A two-helix minibinder against a rose LRAT-like protein

How can a small protein cover a greasy patch while also satisfying the charges around it? The site on this putative LRAT-like domain-containing protein from Rosa chinensis is mostly helical, with methionine, valine, leucine and tryptophan lying beside arginine, histidine and glutamine. The binder lays two helices across it. All structures and binding outcomes here are computed predictions, and none comes from an experiment.

Target sequence: MVYIINEIDRESLRPGDHIYAYRKLHSYSHHGIFIEGDRVIHYNITQEGNTSKRTKHCKNCGIDKNHLRGVVKSCVDCLLKRHTLRRFQYALGYGRYLTNWPGTCTTGRADPPEVTISRANDLFNNKVEFGDYNLFENNCEAFAVFCKTGKRVSDQASVAMSWMKAGVKMARDRLLRDVWVHHGEEQYNRLKQMIDSWLAQTSSLAQMIANLQGDHQVTGA

Starting binder: MTEKEKRQAKFDRELAEYVAEMIRIANDYDDRVLEVLAEQAAKGNTGEARAEADRKIFAIFADTMAQLDDLVERTLAMLDRYKQ

The binder has 84 residues, so any higher residue number belongs to the target. Each mutant is built on and compared with the template, the best design up to that point.

1. What is the predicted consequence of L15M and I57E for target engagement? Probably much weaker engagement. Binder L15, in the first helix, rests against target L191 and M194, while I57, in the second, grazes A160 and W163. The mutant has no reliable modelled placement. A more flexible side chain at 15 or a charge beside nonpolar surface at 57 could be responsible. The template stays.

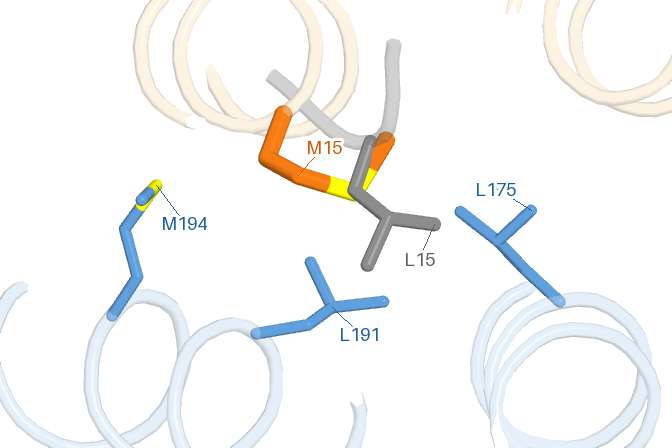
L15M is shown near target L175, L191 and M194, with the old side chain gray, the new one orange and target residues blue. These views use one predicted model apiece and draw its polar contacts as dashes; a bond that most other predictions lack is treated as absent in the text.

2. Do M22F and V72A raise, lower or preserve predicted binding? They lower it sharply. Binder M22 lies against target V168, and V72 reaches A171 and R174 from the other helix. The mutant cannot be positioned with confidence. A rigid ring may crowd the first spot, or alanine may leave a gap at the second. Neither mutation is kept.

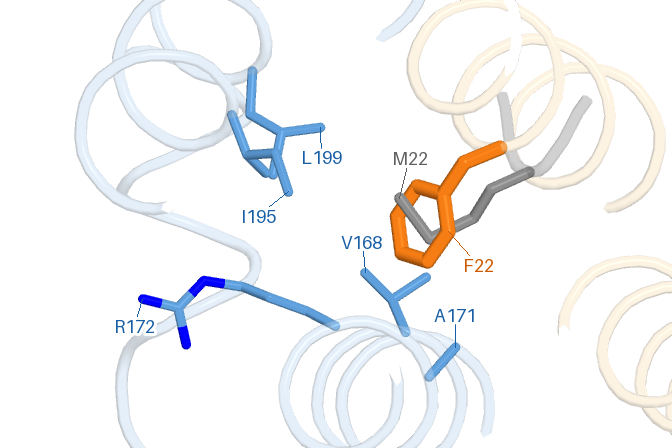
M22F is shown with target V168, A171, R172, I195 and L199.

3. What impact do A26E and L79Y have on binding strength? Predicted strength increases. Binder E26 keeps alanine's contact with target M164 and extends to V168. Near the end of the second helix, L79 only brushes the target, whereas Y79 settles against V179, H183 and Q187. Packing also appears at target W198, though hydrogen bonds from binder Q8 and Y18 disappear. The longer side chains plausibly cover more surface, and this mutant becomes the template.

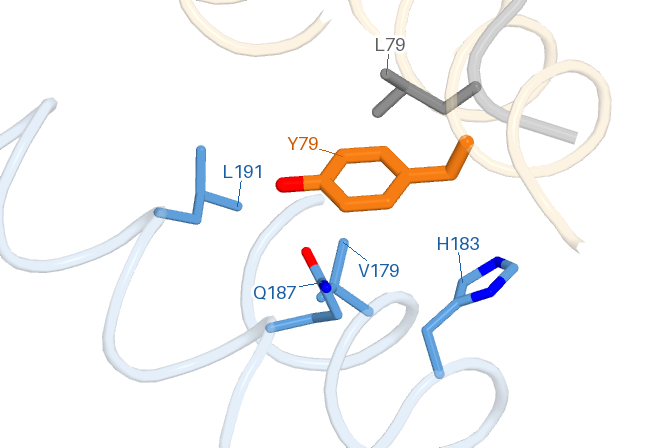
L79Y is shown with target V179, H183, Q187 and L191, the old binder overlaid on the new pose.

4. Are Q8M and Y29R a predicted gain, loss or wash? A large loss. Binder Q8 hardly reaches target R190, but Y29 covers A160 and M164 and hydrogen-bonds to the A160 backbone. No dependable pose emerges for the mutant. Y29R is the likelier cause, since it trades a well-seated ring for a flexible, charged chain. The template is unchanged.

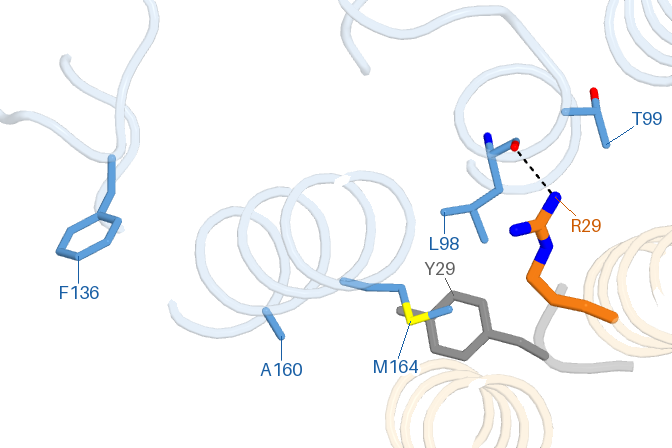
Y29R is shown with target L98, T99, F136, A160 and M164.

5. Do L15I and F61E do anything to predicted binding? Not really. Binder I15 keeps target M194 but loses L191, and E61 keeps W163 but loses M164. Meanwhile, Y79 picks up L191 and Q8 regains its hydrogen bond to Q187, which may compensate. Position 61 evidently can do without a ring here. The mutations are not retained.

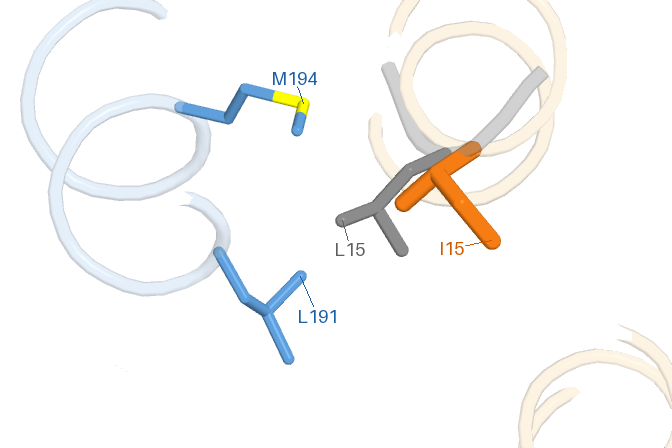
L15I is shown with target L191 and M194, the old binder overlaid on the new pose.

6. Will V19T and Y79L let the binder engage more strongly? No, it is predicted to engage less strongly. Binder V19 sits among target M194, I195 and W198, but the more polar threonine holds only W198. Leucine at 79 falls back to skimming the surface. Binder Q8 and F11 gain contacts, apparently too little to offset the thinner packing. The template stands.

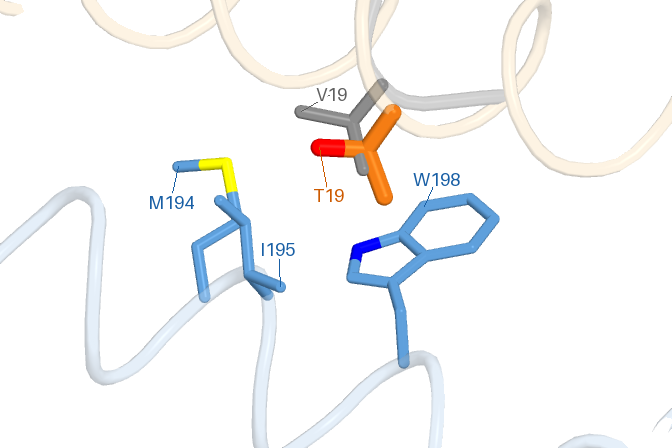
V19T is shown with target M194, I195 and W198.

7. What should E73D and Y79R mean for target engagement? Probably far weaker engagement. Binder E73 forms a salt bridge with target R174, and Y79 lies on V179, H183 and Q187. The mutant has no trustworthy pose. Aspartate preserves the charge at 73, so suspicion falls more on arginine, which replaces a broad ring with a positive charge. This pair is dropped.

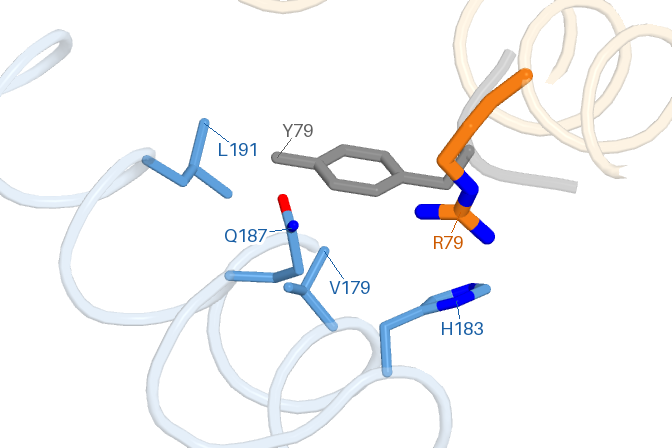
Y79R is shown with target V179, H183, Q187 and L191, the mutant overlaid on the template's pose.

8. Is predicted binding raised, lowered or preserved by L76F and Y79E? It is greatly lowered. In the template, binder L76 meets target L175 and D178, one helical turn from Y79. The mutant's placement is too uncertain to assign contacts. Phenylalanine may be too bulky, and glutamate may be a poor cover for target V179. Both mutations are discarded.

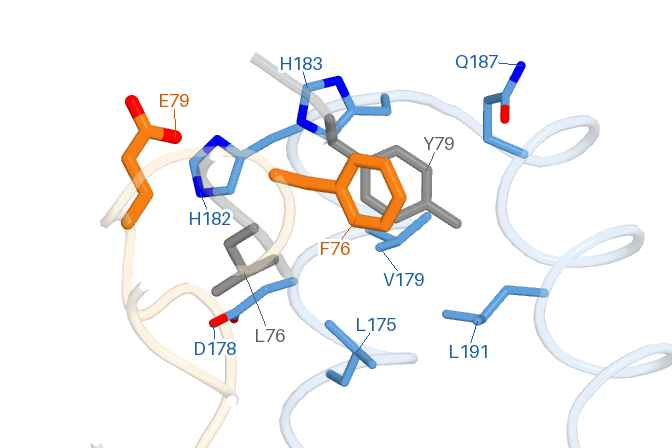
L76F and Y79E are shown with target L175, D178, V179, H182 and H183, the mutant overlaid on the template's pose.

9. How do E26A and Y79F affect binding strength? Predicted strength is essentially unaffected. Binder A26 gives up target V168, but F79 retains tyrosine's contacts with V179, H183 and Q187, and D80 gains a hydrogen bond to H183. This suggests that the ring at 79 matters more than its hydroxyl or the glutamate at 26. The template keeps E26 and Y79.

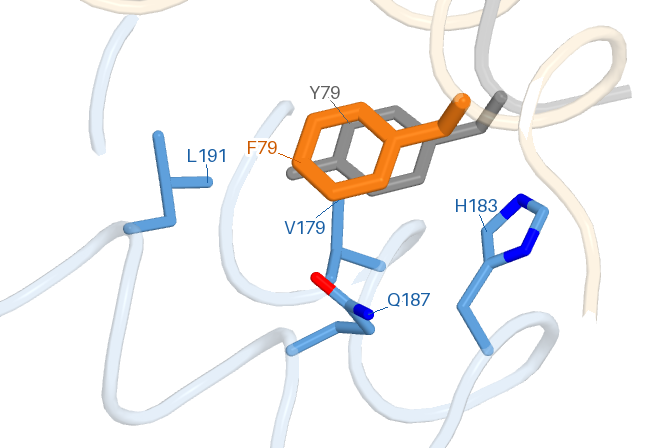
Y79F is shown with target V179, H183, Q187 and L191.

10. Gain, loss or wash for Q8E and E26M? A predicted wash. Binder position 8 goes from grazing target R190 to having no lasting contact, despite its new negative charge. M26 leaves M164, keeps V168 and reaches Y94 and L199, while D80 again bonds to H183. Both positions appear permissive, and neither mutation is carried forward.

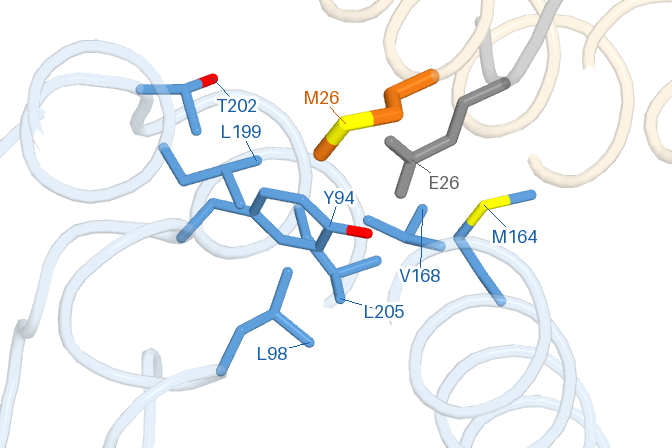
E26M is shown with target Y94, M164, V168 and L199.

11. Do T64S and E73D alter predicted binding at all? Yes, they strengthen it. Binder S64 still touches target M164, and D73 still forms the salt bridge with R174, but the pose shifts. Shorter side chains might let the second helix seat differently, though the contacts themselves do not explain the gain. Seeing D73 tolerated also points to Y79R as the problem in mutant 7. This mutant is the new template.

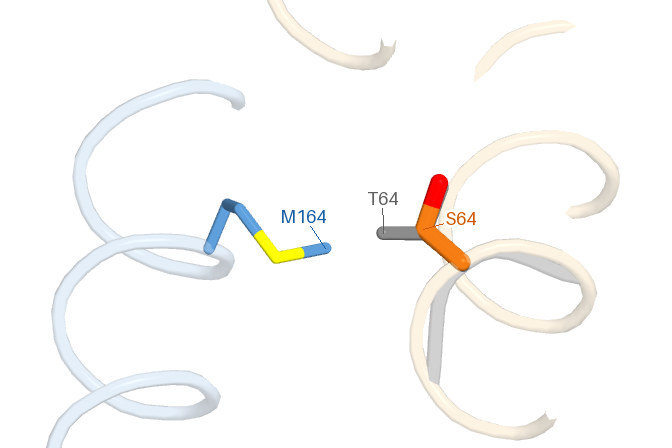
T64S is shown with target M164, the old binder overlaid on the new pose.

12. With I23P and T75I, is the binder expected to engage more strongly? Yes, more strongly. Binder P23 loses isoleucine's contact with target W198, while I75 stays on L175, offering that leucine a hydrocarbon group in place of a hydroxyl. Binder V19 gains M194, Y79 gains L191, and M22 moves from V168 to A171. Proline usually disturbs a helix, and whether it helps here or is merely tolerated is unresolved. Both mutations enter the template.

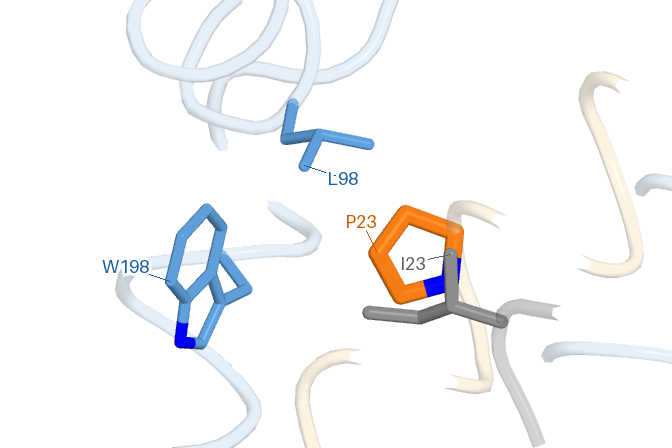
I23P is shown with target L98 and W198.

13. What follows for target engagement from L15F and A16L? Probably weaker engagement. Binder F15 still contacts target L191 and M194, but L16 loses alanine's hold on M194. The pose shifts, with V19 leaving M194 and I195 and M22 leaving A171, although D69 gains a backbone hydrogen bond with R174. The added bulk may push the first helix out of position. The template remains.

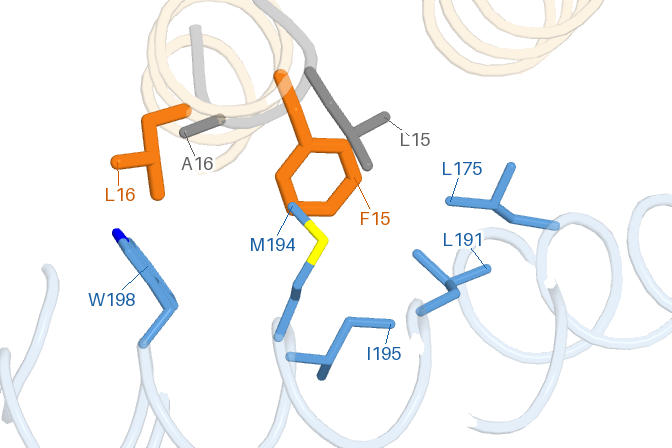
L15F and A16L are shown with target L175, L191, M194, I195 and W198.

14. Would E26A and V72I raise, lower or preserve binding? They are predicted to preserve it. Binder E26 by now has a salt bridge with target K165 and packs against M164 and V168, whereas alanine touches only M164. I72 meets A171, R174 and L175 just as valine does. The salt bridge seems dispensable, perhaps because water competes for it. Neither mutation is adopted.

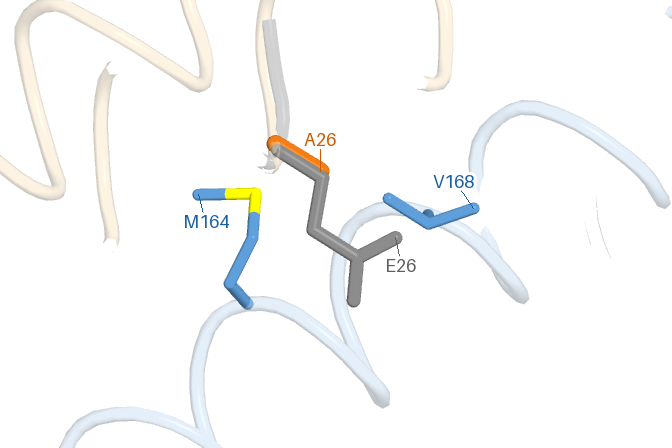
E26A is shown with target M164 and V168, the old binder overlaid on the new pose.

15. What is the effect of N27V and F61Y on binding strength? Predicted strength stays about level. Binder position 27 loses its contact with target Y94, Y61 covers W163 and M164 as phenylalanine does, and M65 gains M164. There seems to be room for the hydroxyl and little need for the Y94 contact. The template does not change.

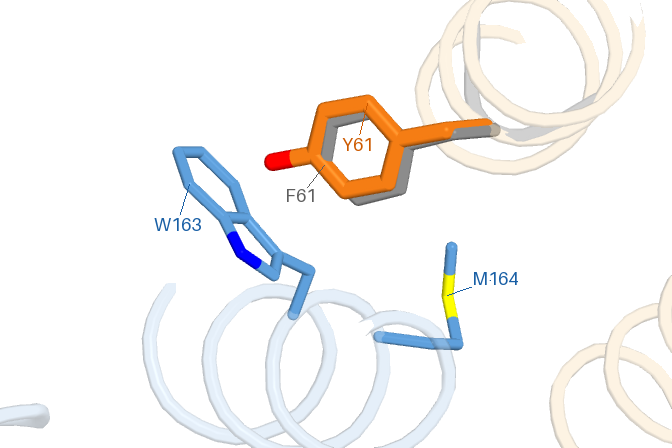
F61Y is shown with target W163 and M164, the old binder overlaid on the new pose.

16. Do D12Y and F61M come out as a gain, loss or wash? The prediction is a wash. Binder D12 forms a salt bridge with target R190, whereas Y12 leans on that arginine and hydrogen-bonds to Q187, plausibly an even exchange. M61 keeps W163 but not M164, and V33 loses A160. The template is retained.

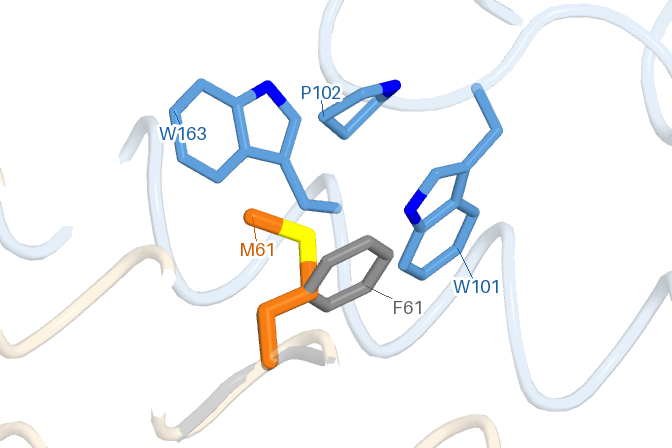
F61M is shown with target W101, P102 and W163, the old binder overlaid on the new pose.

17. Do Y29W and F61V make any difference to predicted binding? Yes, they weaken it greatly. Binder W29 lies on target W163 and M164, losing tyrosine's packing and backbone hydrogen bond at A160. V61 keeps only W163. Binder D30 and L34 leave M161 and M22 leaves A171, while R50 gains a salt bridge with E137. Because glutamate and methionine at 61 also give up M164 without evident harm, Y29W is the stronger suspect. The mutant is set aside.

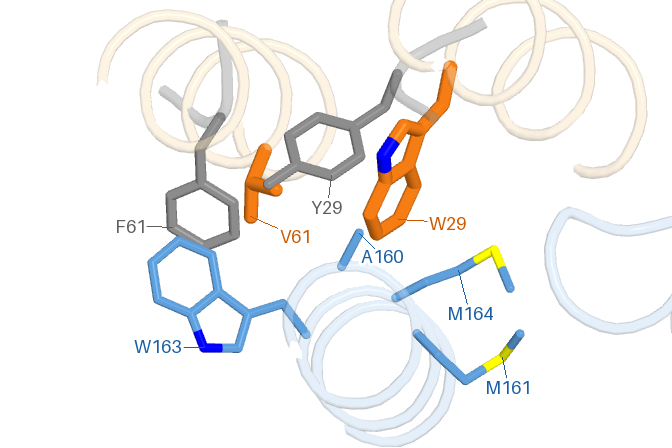
Y29W and F61V are shown with target A160, M161, W163 and M164.

18. Will Q8S and A53S give stronger engagement? No, predicted engagement is about the same. Binder Q8 rests on target R190, which the shorter serine scarcely reaches. Position 53 only skims Q156 as either alanine or serine. Both probably lie too near the edge of the interface to matter much, and the template stays.

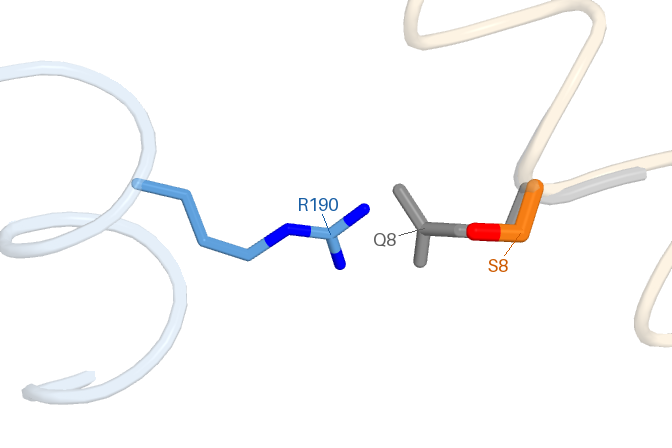
Q8S is shown with target R190, the old binder overlaid on the new pose.

The best design is mutant 12, carrying I23P, A26E, T64S, E73D, T75I and L79Y. Its modelled interface is confident, and it is predicted to bind far better than the starting binder.

Final binder: MTEKEKRQAKFDRELAEYVAEMPRIENDYDDRVLEVLAEQAAKGNTGEARAEADRKIFAIFADSMAQLDDLVDRILAMYDRYKQ

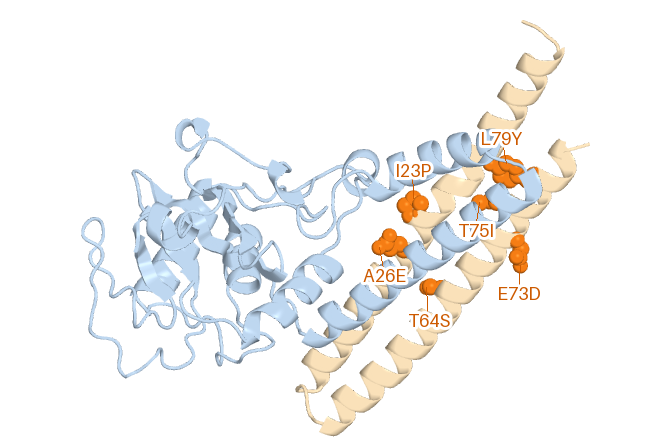
The final complex is shown with the target pale blue, the binder pale orange and the side chains that differ from the start as orange spheres.

What does this target want from a binder? Since the mutations come in pairs, each preference is an inference. The predictions favor an aromatic ring at binder position 79, tyrosine or phenylalanine, over target V179, H183 and Q187. They favor tyrosine specifically at 29, where it covers A160 and M164 and bonds to the backbone.

Between those rings, they favor nonpolar side chains of moderate size. Leucine or isoleucine at binder 15, alanine at 16 and valine at 19 suit the target's L191, M194 and I195 patch. Methionine at 22, valine or isoleucine at 72, isoleucine at 75 and leucine at 76 suit the stretch around A171 and L175. The best design also pairs D69 and D73 with target R174, bonds Q40 and D54 to Q156, and carries S64 and P23, whose separate contributions are unknown. Positions 8, 12, 26, 27, 53 and 61 accept at least some variation.

The predictions argue against charge or leucine at 79, arginine or tryptophan at 29, and added bulk across 15 and 16. More tentatively, they disfavor methionine at 15, threonine at 19, phenylalanine at 22 or 76, glutamate at 57 and alanine at 72.